# Mutating a nanobody against an Azospirillum chemotaxis protein

The target is a chemotaxis protein from Azospirillum, possibly a single domain of it: MAATASATRYVIFSVSGRTLALPADSVRRFLPLPQLDRPPAAPAVVAGLFRYQGRAVPVLRLDLLFGFDAATPELYAPLFLTDWDNRPLALLADRVFNILPIPDAERTAADPGLTFNGCAVATIPHGGPHDGGTATVIDPSRLLTEAEGRLLAAFQAMADERLARLGAPEPAGDPAGHPAEGAAEAAR

The starting nanobody, numbered sequentially rather than by an antibody scheme: EVQLVESGGGLVQPGGSLRLSCAASGGTLSTSGAGWFRQAPGKEREFVAAIRYVLGTTAYADSVKGRFTISADNSKNTAYLQMNSLKPEDTAVYYCAKFRGIRWSDWGQGTLVTVSS

Computed backbone of the complex, before any changes:
């Protein structure tokens, strides 16, 4: 029964009361929101940056990117460390609900012409009551247009240069902490 | 909910220009993004242009790049589509939409653009 045996794992999460999902394999790490450095002239959609493995990693506010009602991020709100065009990028969400397999047959493909940059690729039947029982699947590689990615990369490069020149503050938290599990990649 | 009203359509000769306007009421246009779509008779609605306000960026369908320009005026709660070098294939009903969350929503009623000799 090949159609029912094929499944994809999704991270199911919320932003501003809406249920979204990411393919779990698109997330390299889950991190709690650290203390961020927000230099002058950062784009509004950038909550700040933190140092991770020698790089300044920008944190995108998905609420602002999608034009939802903005809210102050909660202490320790979840970050999804992912990539855009081979550059590290962290996505800030409100809450993670679950990580679970969804049969591919239950995935309804989206029309890419009806979403910005084709970033909403499907729906799956695991939304909360606020979303009519469906979650919208986001492809992190399509969150930004090419021009937007270049803008963010230029900001990141300037932030790395500023950090090198000024000895920028490291996140005080937990990059140095050993995870309880002892895994070298588990930062939280 | 946001209500969108398009205007500025009409009959124009090939090579001519038109400027479409999309006025918003009942909410702000500029908190996320705005876009233009078009639908020719017997065809599916297709993407034309978009502005994502939070990043100040624009996107265009390949068929209109270099000829059309999207812009917005926050003080008037209005988005614009400047259409230059119009071709008969640009003939369509043009719809404005607001980018709400991840999807285009809050569609206007449309304004007809006819490009013919």
């Amino acid at each position: 029964m090949a159609a029912t045996a094929s499944a994809t794992r999704y991270v199911i999460f919320s932003v501003s009361g809406r249920t979204l999902a990411l393919p779990a394999d698109s997330v390299r790490r889950f991190l709690p929101l650290p203390q961020l450095d927000r230099p002058p002239a950062a784009p509004a959609v950038v909550a700040g940056l933190f140092r991770y493995q020698g790089r300044a990693v920008p944190v995108l506010r998905l609420d602002l990117l999608f034009g939802f009602d903005a809210a102050t991020p909660e202490l320790y709100a979840p970050l999804f460390l992912t990539d855009w065009d081979n550059r590290p990028l962290a996505l800030l969400a409100d809450r993670v609900f679950n990580i679970l397999p969804i049969p591919d047959a239950e995935r309804t493909a989206a029309d890419p012409g009806l979403t910005f940059n084709g970033c909403a690729v499907a729906t799956i039947p695991h939304g909360g009551p606020h979303d009519g029982g469906t979650a919208t699947v986001i492809d992190p590689s399509r969150l930004l247009t090419e021009a937007e990615g270049r803008l963010l990369a230029a900001f990141q490069a300037m932030a790395d240069e500023r950090l090198a020149r000024l000895g920028a503050p490291e996140p005080a938290g937990d990059p140095a902490g050993h995870p309880a599990e002892g895994a070298a990649e588990a930062a939280r | 909910e946001v209500q969108l009203v398009e205007s500025g359509g009409g009959l124009v000769q090939p090579g001519g220009s038109l400027r479409l306007s999309c006025a918003a009421s009942g909410g702000t246009l500029s908190t996320s993004g705005a876009g233009w779509f078009r639908q020719a008779p017997g065809k599916e609605r297709e993407f034309v242009a978009a502005i994502r306000y939070v990043l100040g960026t624009t996107a265009y369908a390949d068929s209109v790049k270099g000829r059309f320009t999207i812009s917005a005026d926050n003080s008037k709660n209005t988005a614009y589509l400047q259409m230059n070098s119009l071709k008969p294939e640009d003939t369509a009903v043009y719809y404005c939409a607001k980018f709400r969350g991840i999807r285009w929503s809050d569609w206007g009623q449309g304004t007809l653009v006819t490009v013919s000799s």

Every structure and outcome here comes from computer prediction, with nothing measured in the lab.

## CDR3 and CDR2

What does tyrosine do in place of the binder's Phe99? It is predicted to improve binding and becomes the running best. The CDR3 ring stays against the target's Phe66 and Phe116 and now also reaches Thr115. Elsewhere, the binder's Val54 and Gly101 gain backbone hydrogen bonds to the target's Val45 and Arg18, so some benefit may be indirect.

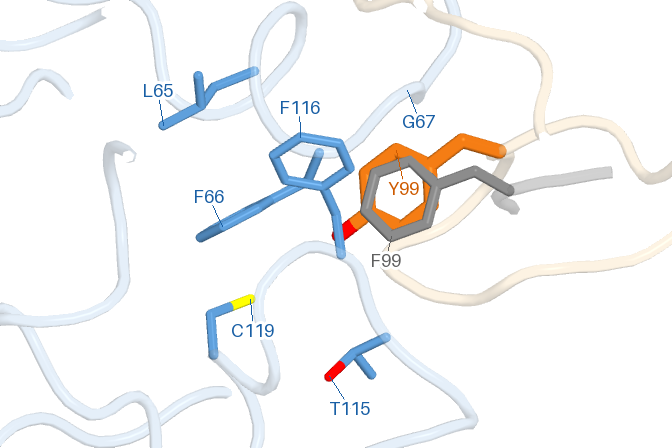
Tyrosine (new, orange) in place of Phe99 (old, gray), with target residues including Phe66, Thr115 and Phe116 in blue. Only one of the repeated predictions is pictured each time, with dashes for its possible hydrogen bonds; the text counts only contacts that most of the models share.

What about isoleucine in place of Thr57, in CDR2? Computed binding goes down sharply. Threonine hydrogen-bonds to the target's Glu148, while isoleucine can only rest against it and Leu151. The added hydrophobic contact probably cannot repay the loss of a partner for that carboxylate.

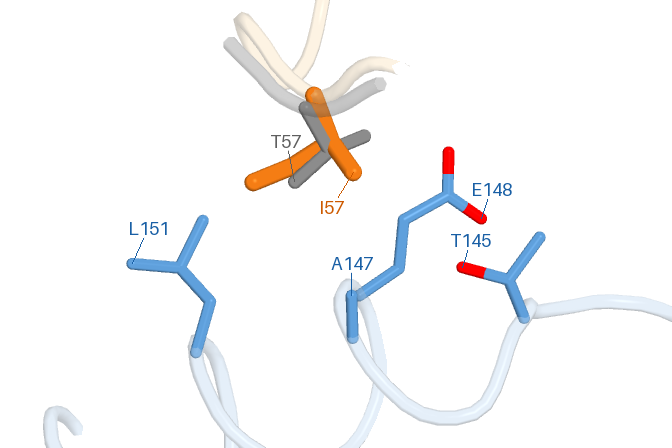
Isoleucine in place of Thr57, near the target's Glu148 and Leu151.

How does methionine fare in place of CDR3's Arg103? This variant is a poorer predicted binder. Methionine settles against the target's Leu114 and Thr115, which arginine only grazes. However, the binder's Val54 loses its bond to the target's Val45, and Tyr99 leaves the target's Thr115, which may outweigh the local gain.

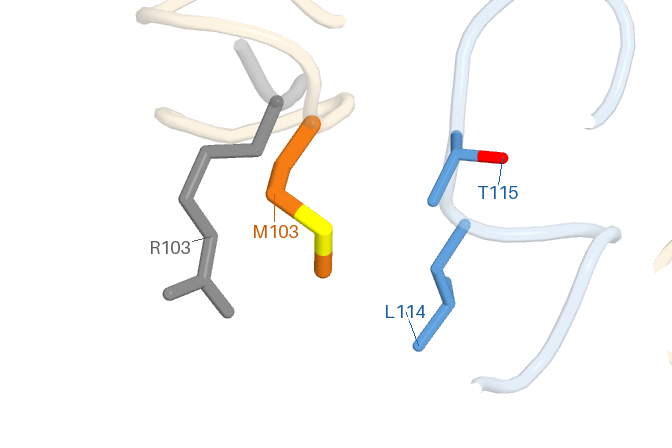
Methionine in place of Arg103, beside the target's Leu114 and Thr115.

And phenylalanine in place of Val54, in CDR2? The mutation is expected to hurt badly. The ring keeps valine's contacts with the target's Val45 and Leu64 and adds Ala44, but the backbone bond to Val45 disappears, as do CDR3 bonds to the target's Arg18 and Phe66. The extra bulk seems to unseat both loops.

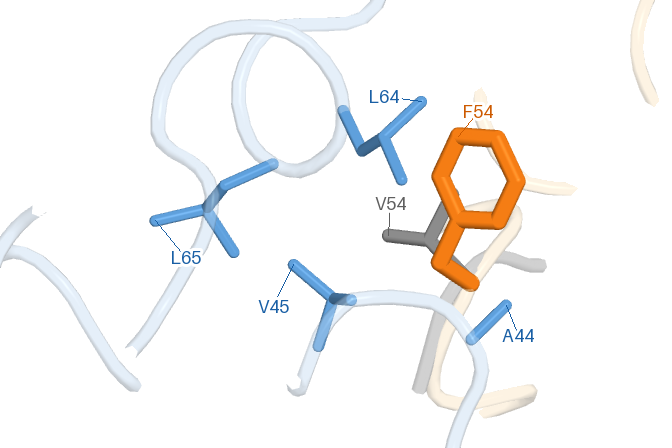
Phenylalanine in place of Val54, near the target's Ala44, Val45 and Leu64.

Next door, what comes of asparagine in place of Leu55? It is computed to be unfavorable. Leucine lies against the target's Val45 and Glu148. Asparagine hydrogen-bonds to Glu148 but lets go of Val45, as does the backbone bond from the binder's Val54. Nonpolar contact appears to be worth more here than the new bond.

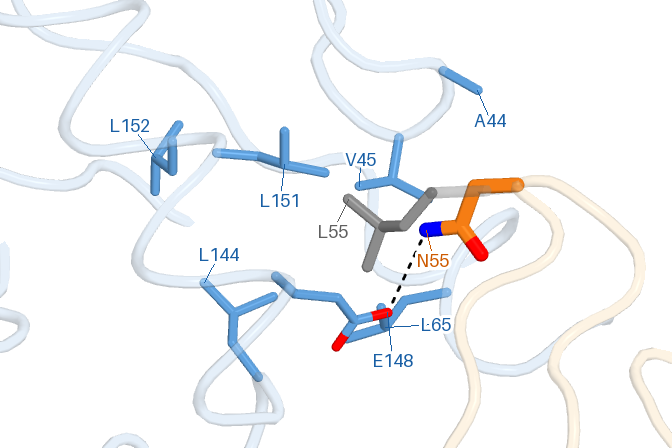
Asparagine in place of Leu55, near the target's Val45 and Glu148.

## Around the target's Gly67

What happens with glutamate in place of CDR1's Ser32 and serine in place of CDR2's Ala59? Together they are predicted to impair binding. Position 32 still meets the target's Gly67, and position 59 still only brushes its Phe116. The binder's bonds to the target's Val45 and Arg18 are lost, but the local contacts do not show which mutation is responsible.

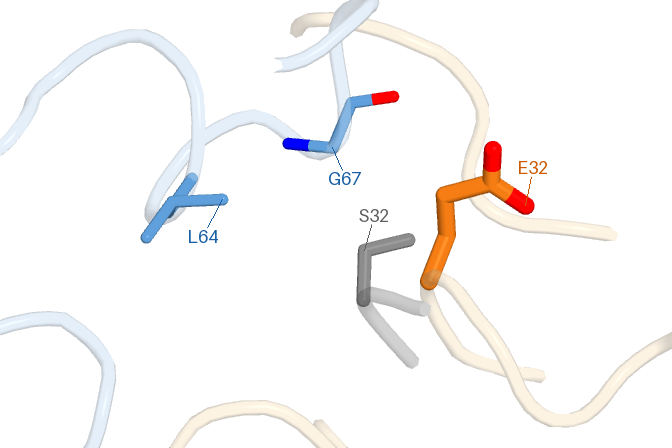
Glutamate in place of Ser32, beside the target's Leu64 and Gly67.

What if alanine goes in place of Ser32, and asparagine in place of CDR3's Gly101? Computed binding goes up, and both mutations join Tyr99 in the running best. Alanine touches the target's Gly67 more lightly than serine does. Asparagine keeps glycine's backbone bonds to the target's Phe66 and Gly67, bonds to Arg18 through its side chain instead of its backbone, and adds contact with Phe68. An amide suits an arginine neighbor, though neither mutation is tested alone.

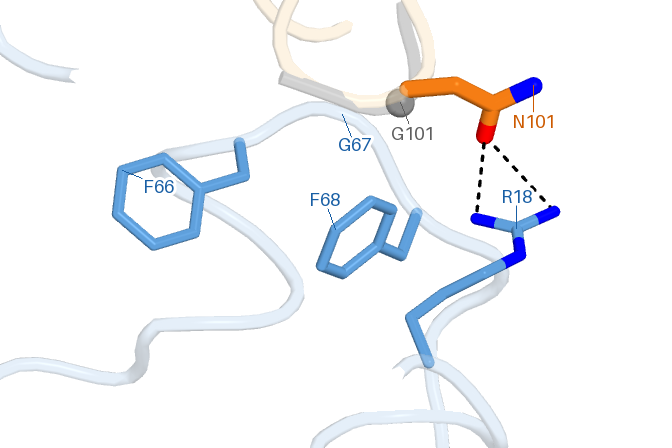
Asparagine in place of Gly101, with the target's Arg18, Phe66, Gly67 and Phe68.

## CDR2 and its surroundings

How does lysine do in place of the binder's Ala50? It is expected to hurt. Lysine keeps alanine's contact with the target's Phe116 and adds a hydrogen bond to its backbone, so the contacts do not explain the result. One possibility is the cost of shielding a charge from water beside an aromatic ring.

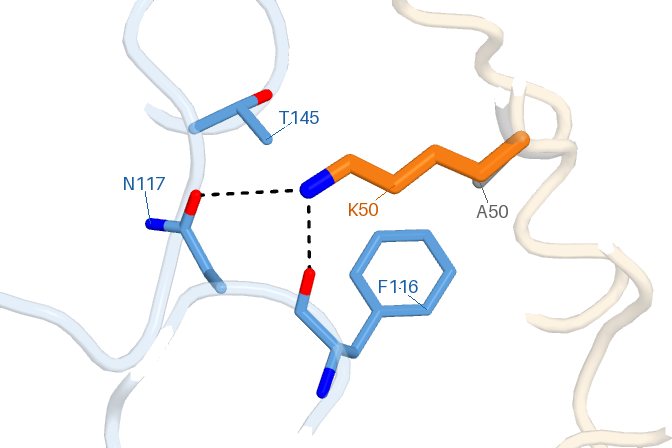
Lysine in place of Ala50, near the target's Phe116 and Asn117.

What about isoleucine in place of both Leu55 and Thr57? The variant is a far poorer predicted binder. Ile55 retains leucine's contacts and adds the target's Leu65, while Ile57 gains the target's Ala147 and Leu151 but forfeits the hydrogen bond to Glu148. Ile57 alone was already strongly unfavorable, so it may account for the drop.

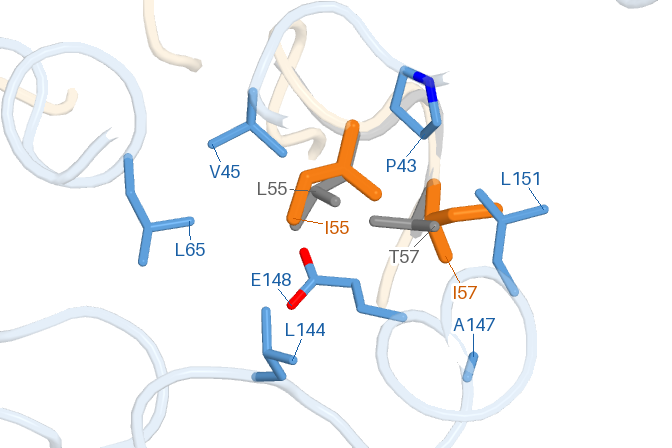
Isoleucines in place of Leu55 and Thr57, near the target's Val45, Leu65, Glu148 and Leu151.

And lysine in place of Arg52, with phenylalanine in place of Leu55? The pair is computed to be strongly unfavorable. Lysine preserves the salt bridge to the target's Glu148 but loses arginine's hydrogen bond to the Leu143 backbone. Phenylalanine spreads onto the target's Pro43, Leu65, Leu144 and Leu152. The lost bond, crowding by the ring, or both could be the cause.

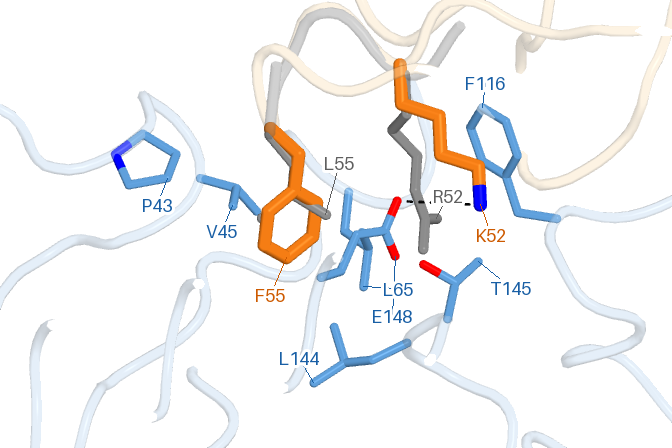
Lysine in place of Arg52 and phenylalanine in place of Leu55, near the target's Val45, Phe116, Leu144 and Glu148.

What follows from valine in place of Ala32 and tyrosine in place of Ala59? Computed binding goes down. Both alanines only skim the target, whereas valine presses against its Gly67 and tyrosine against its Phe116 and Thr145. These firmer contacts offer no clear explanation for the decline.

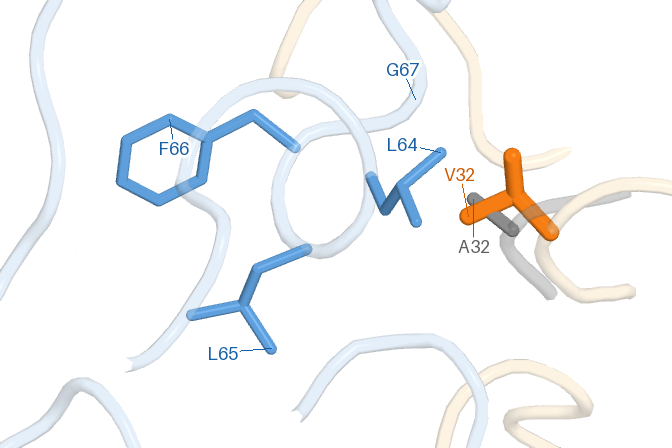
Valine in place of Ala32, beside the target's Leu64, Leu65 and Gly67.

## CDR3 against Phe66 and Phe116

What does aspartate do in place of the binder's Tyr99? It is predicted to impair binding severely. In the running best, tyrosine lies against the target's Phe66, Thr115 and Phe116 and hydrogen-bonds to the Phe116 backbone. Aspartate scarcely reaches Phe116, and the binder's Asn101 loses its backbone bonds to the target's Phe66 and Gly67. A short, charged side chain seems ill suited to this aromatic patch.

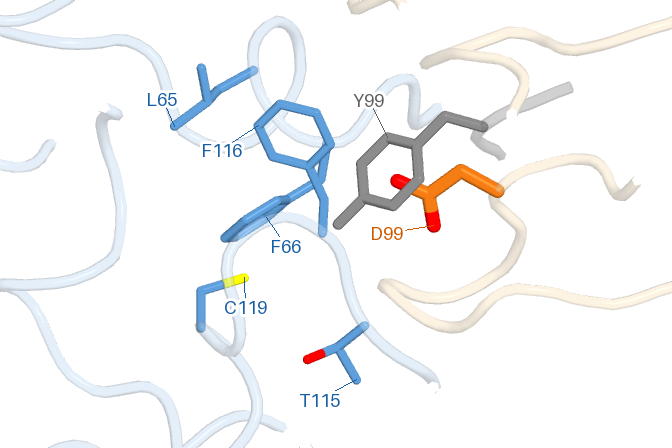
Aspartate in place of Tyr99, near the target's Phe66, Thr115 and Phe116.

How about leucine in place of Ile102? This mutation is expected to help, and it is carried into the running best. Leucine keeps the backbone bond to the target's Phe66 and the contacts with Phe66, Phe68 and Ile138, while adding Thr115 and Thr136. The binder's Asn101 also nestles against the target's Arg18. Branching farther from the backbone may let the same volume fit better.

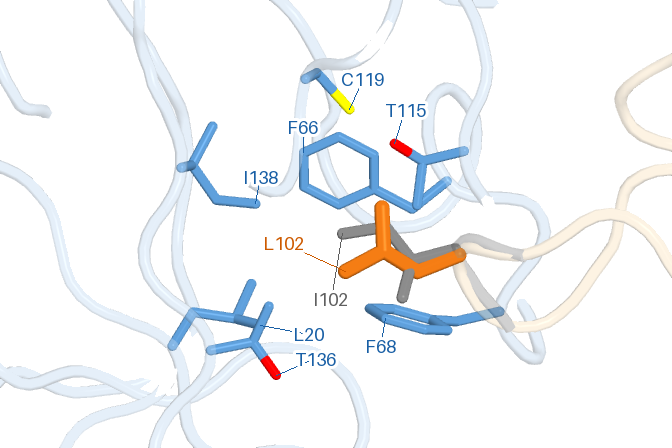
Leucine in place of Ile102, among the target's Phe66, Phe68, Thr115, Thr136 and Ile138.

What happens with glycine in place of Tyr99? It is computed to be very unfavorable. The prediction cannot place the binder reliably, so there are no new contacts to interpret. Removing the ring presumably takes away an anchor on the target's Phe66 and Phe116, and glycine may also loosen the loop.

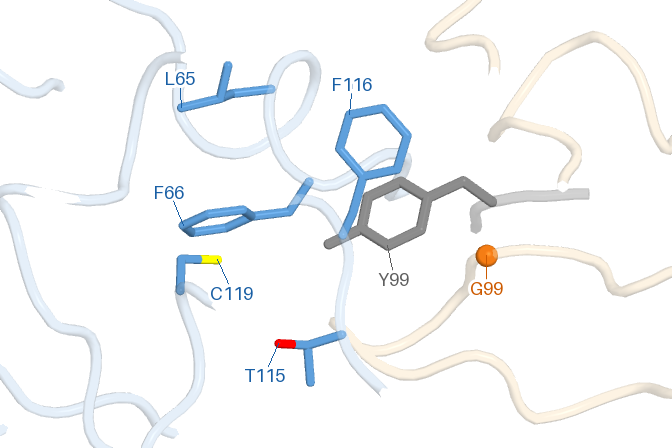
Glycine in place of Tyr99, with the target's Phe66, Thr115 and Phe116.

And tryptophan in place of Tyr99, together with phenylalanine in place of Leu102? Computed binding falls steeply. Tryptophan keeps tyrosine's neighbors but hydrogen-bonds to the backbone of the target's Leu65 instead of Phe116. Phenylalanine adds the target's Arg18, Leu20, Cys119 and Ala120, while the binder's Asn101 trades its side-chain bond to Arg18 for a backbone one. The larger rings may overfill the site, though neither can be singled out.

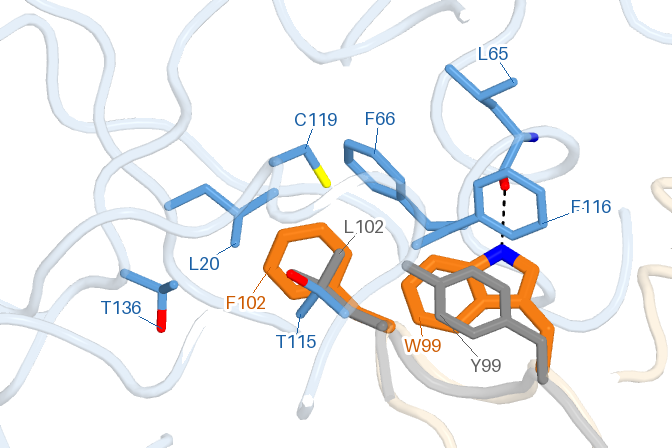
Tryptophan in place of Tyr99 and phenylalanine in place of Leu102, near the target's Leu20, Leu65, Phe66 and Phe116.

## What this target wants

The best design overall carries Ala32, Tyr99, Asn101 and Leu102. It is a far better predicted binder than the start, with a confidently modelled interface.

Its sequence is: EVQLVESGGGLVQPGGSLRLSCAASGGTLSTAGAGWFRQAPGKEREFVAAIRYVLGTTAYADSVKGRFTISADNSKNTAYLQMNSLKPEDTAVYYCAKYRNLRWSDWGQGTLVTVSS

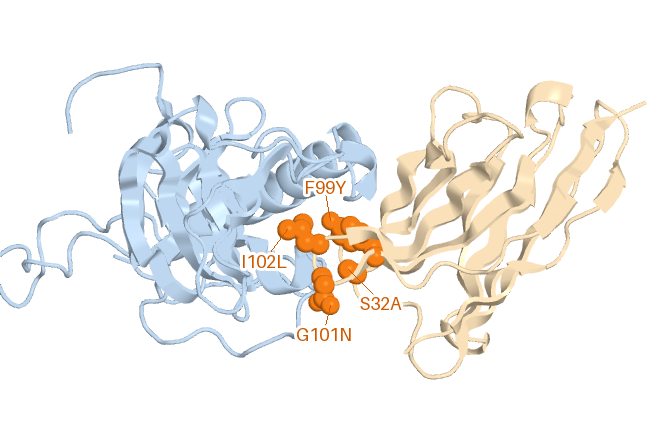
The final complex, with the target in pale blue, the binder in pale orange and side chains that differ from the start as orange spheres.

In CDR3, the predictions favor an aromatic ring at position 99, preferably tyrosine, against the target's Phe66 and Phe116, and leucine at 102 against its Phe68 and Ile138. The binder's Asn101, favored together with Ala32, bonds to the target's Arg18 and to the backbone of Phe66 and Gly67. The binder's Trp104, never varied, covers the target's Leu114 through Phe116.

In CDR2, they favor polar partners for the target's Glu148, namely Arg52 and Thr57, and modest hydrophobic side chains, Val54 and Leu55, against the target's Val45.

They disfavor aspartate or glycine at 99, isoleucine at 57, a bulky ring at 54, asparagine at 55, lysine at 50 and methionine at 103, as well as enlarging 99 and 102 together. More contact alone is a poor guide, since several variants that touch more of the target are poorer predicted binders.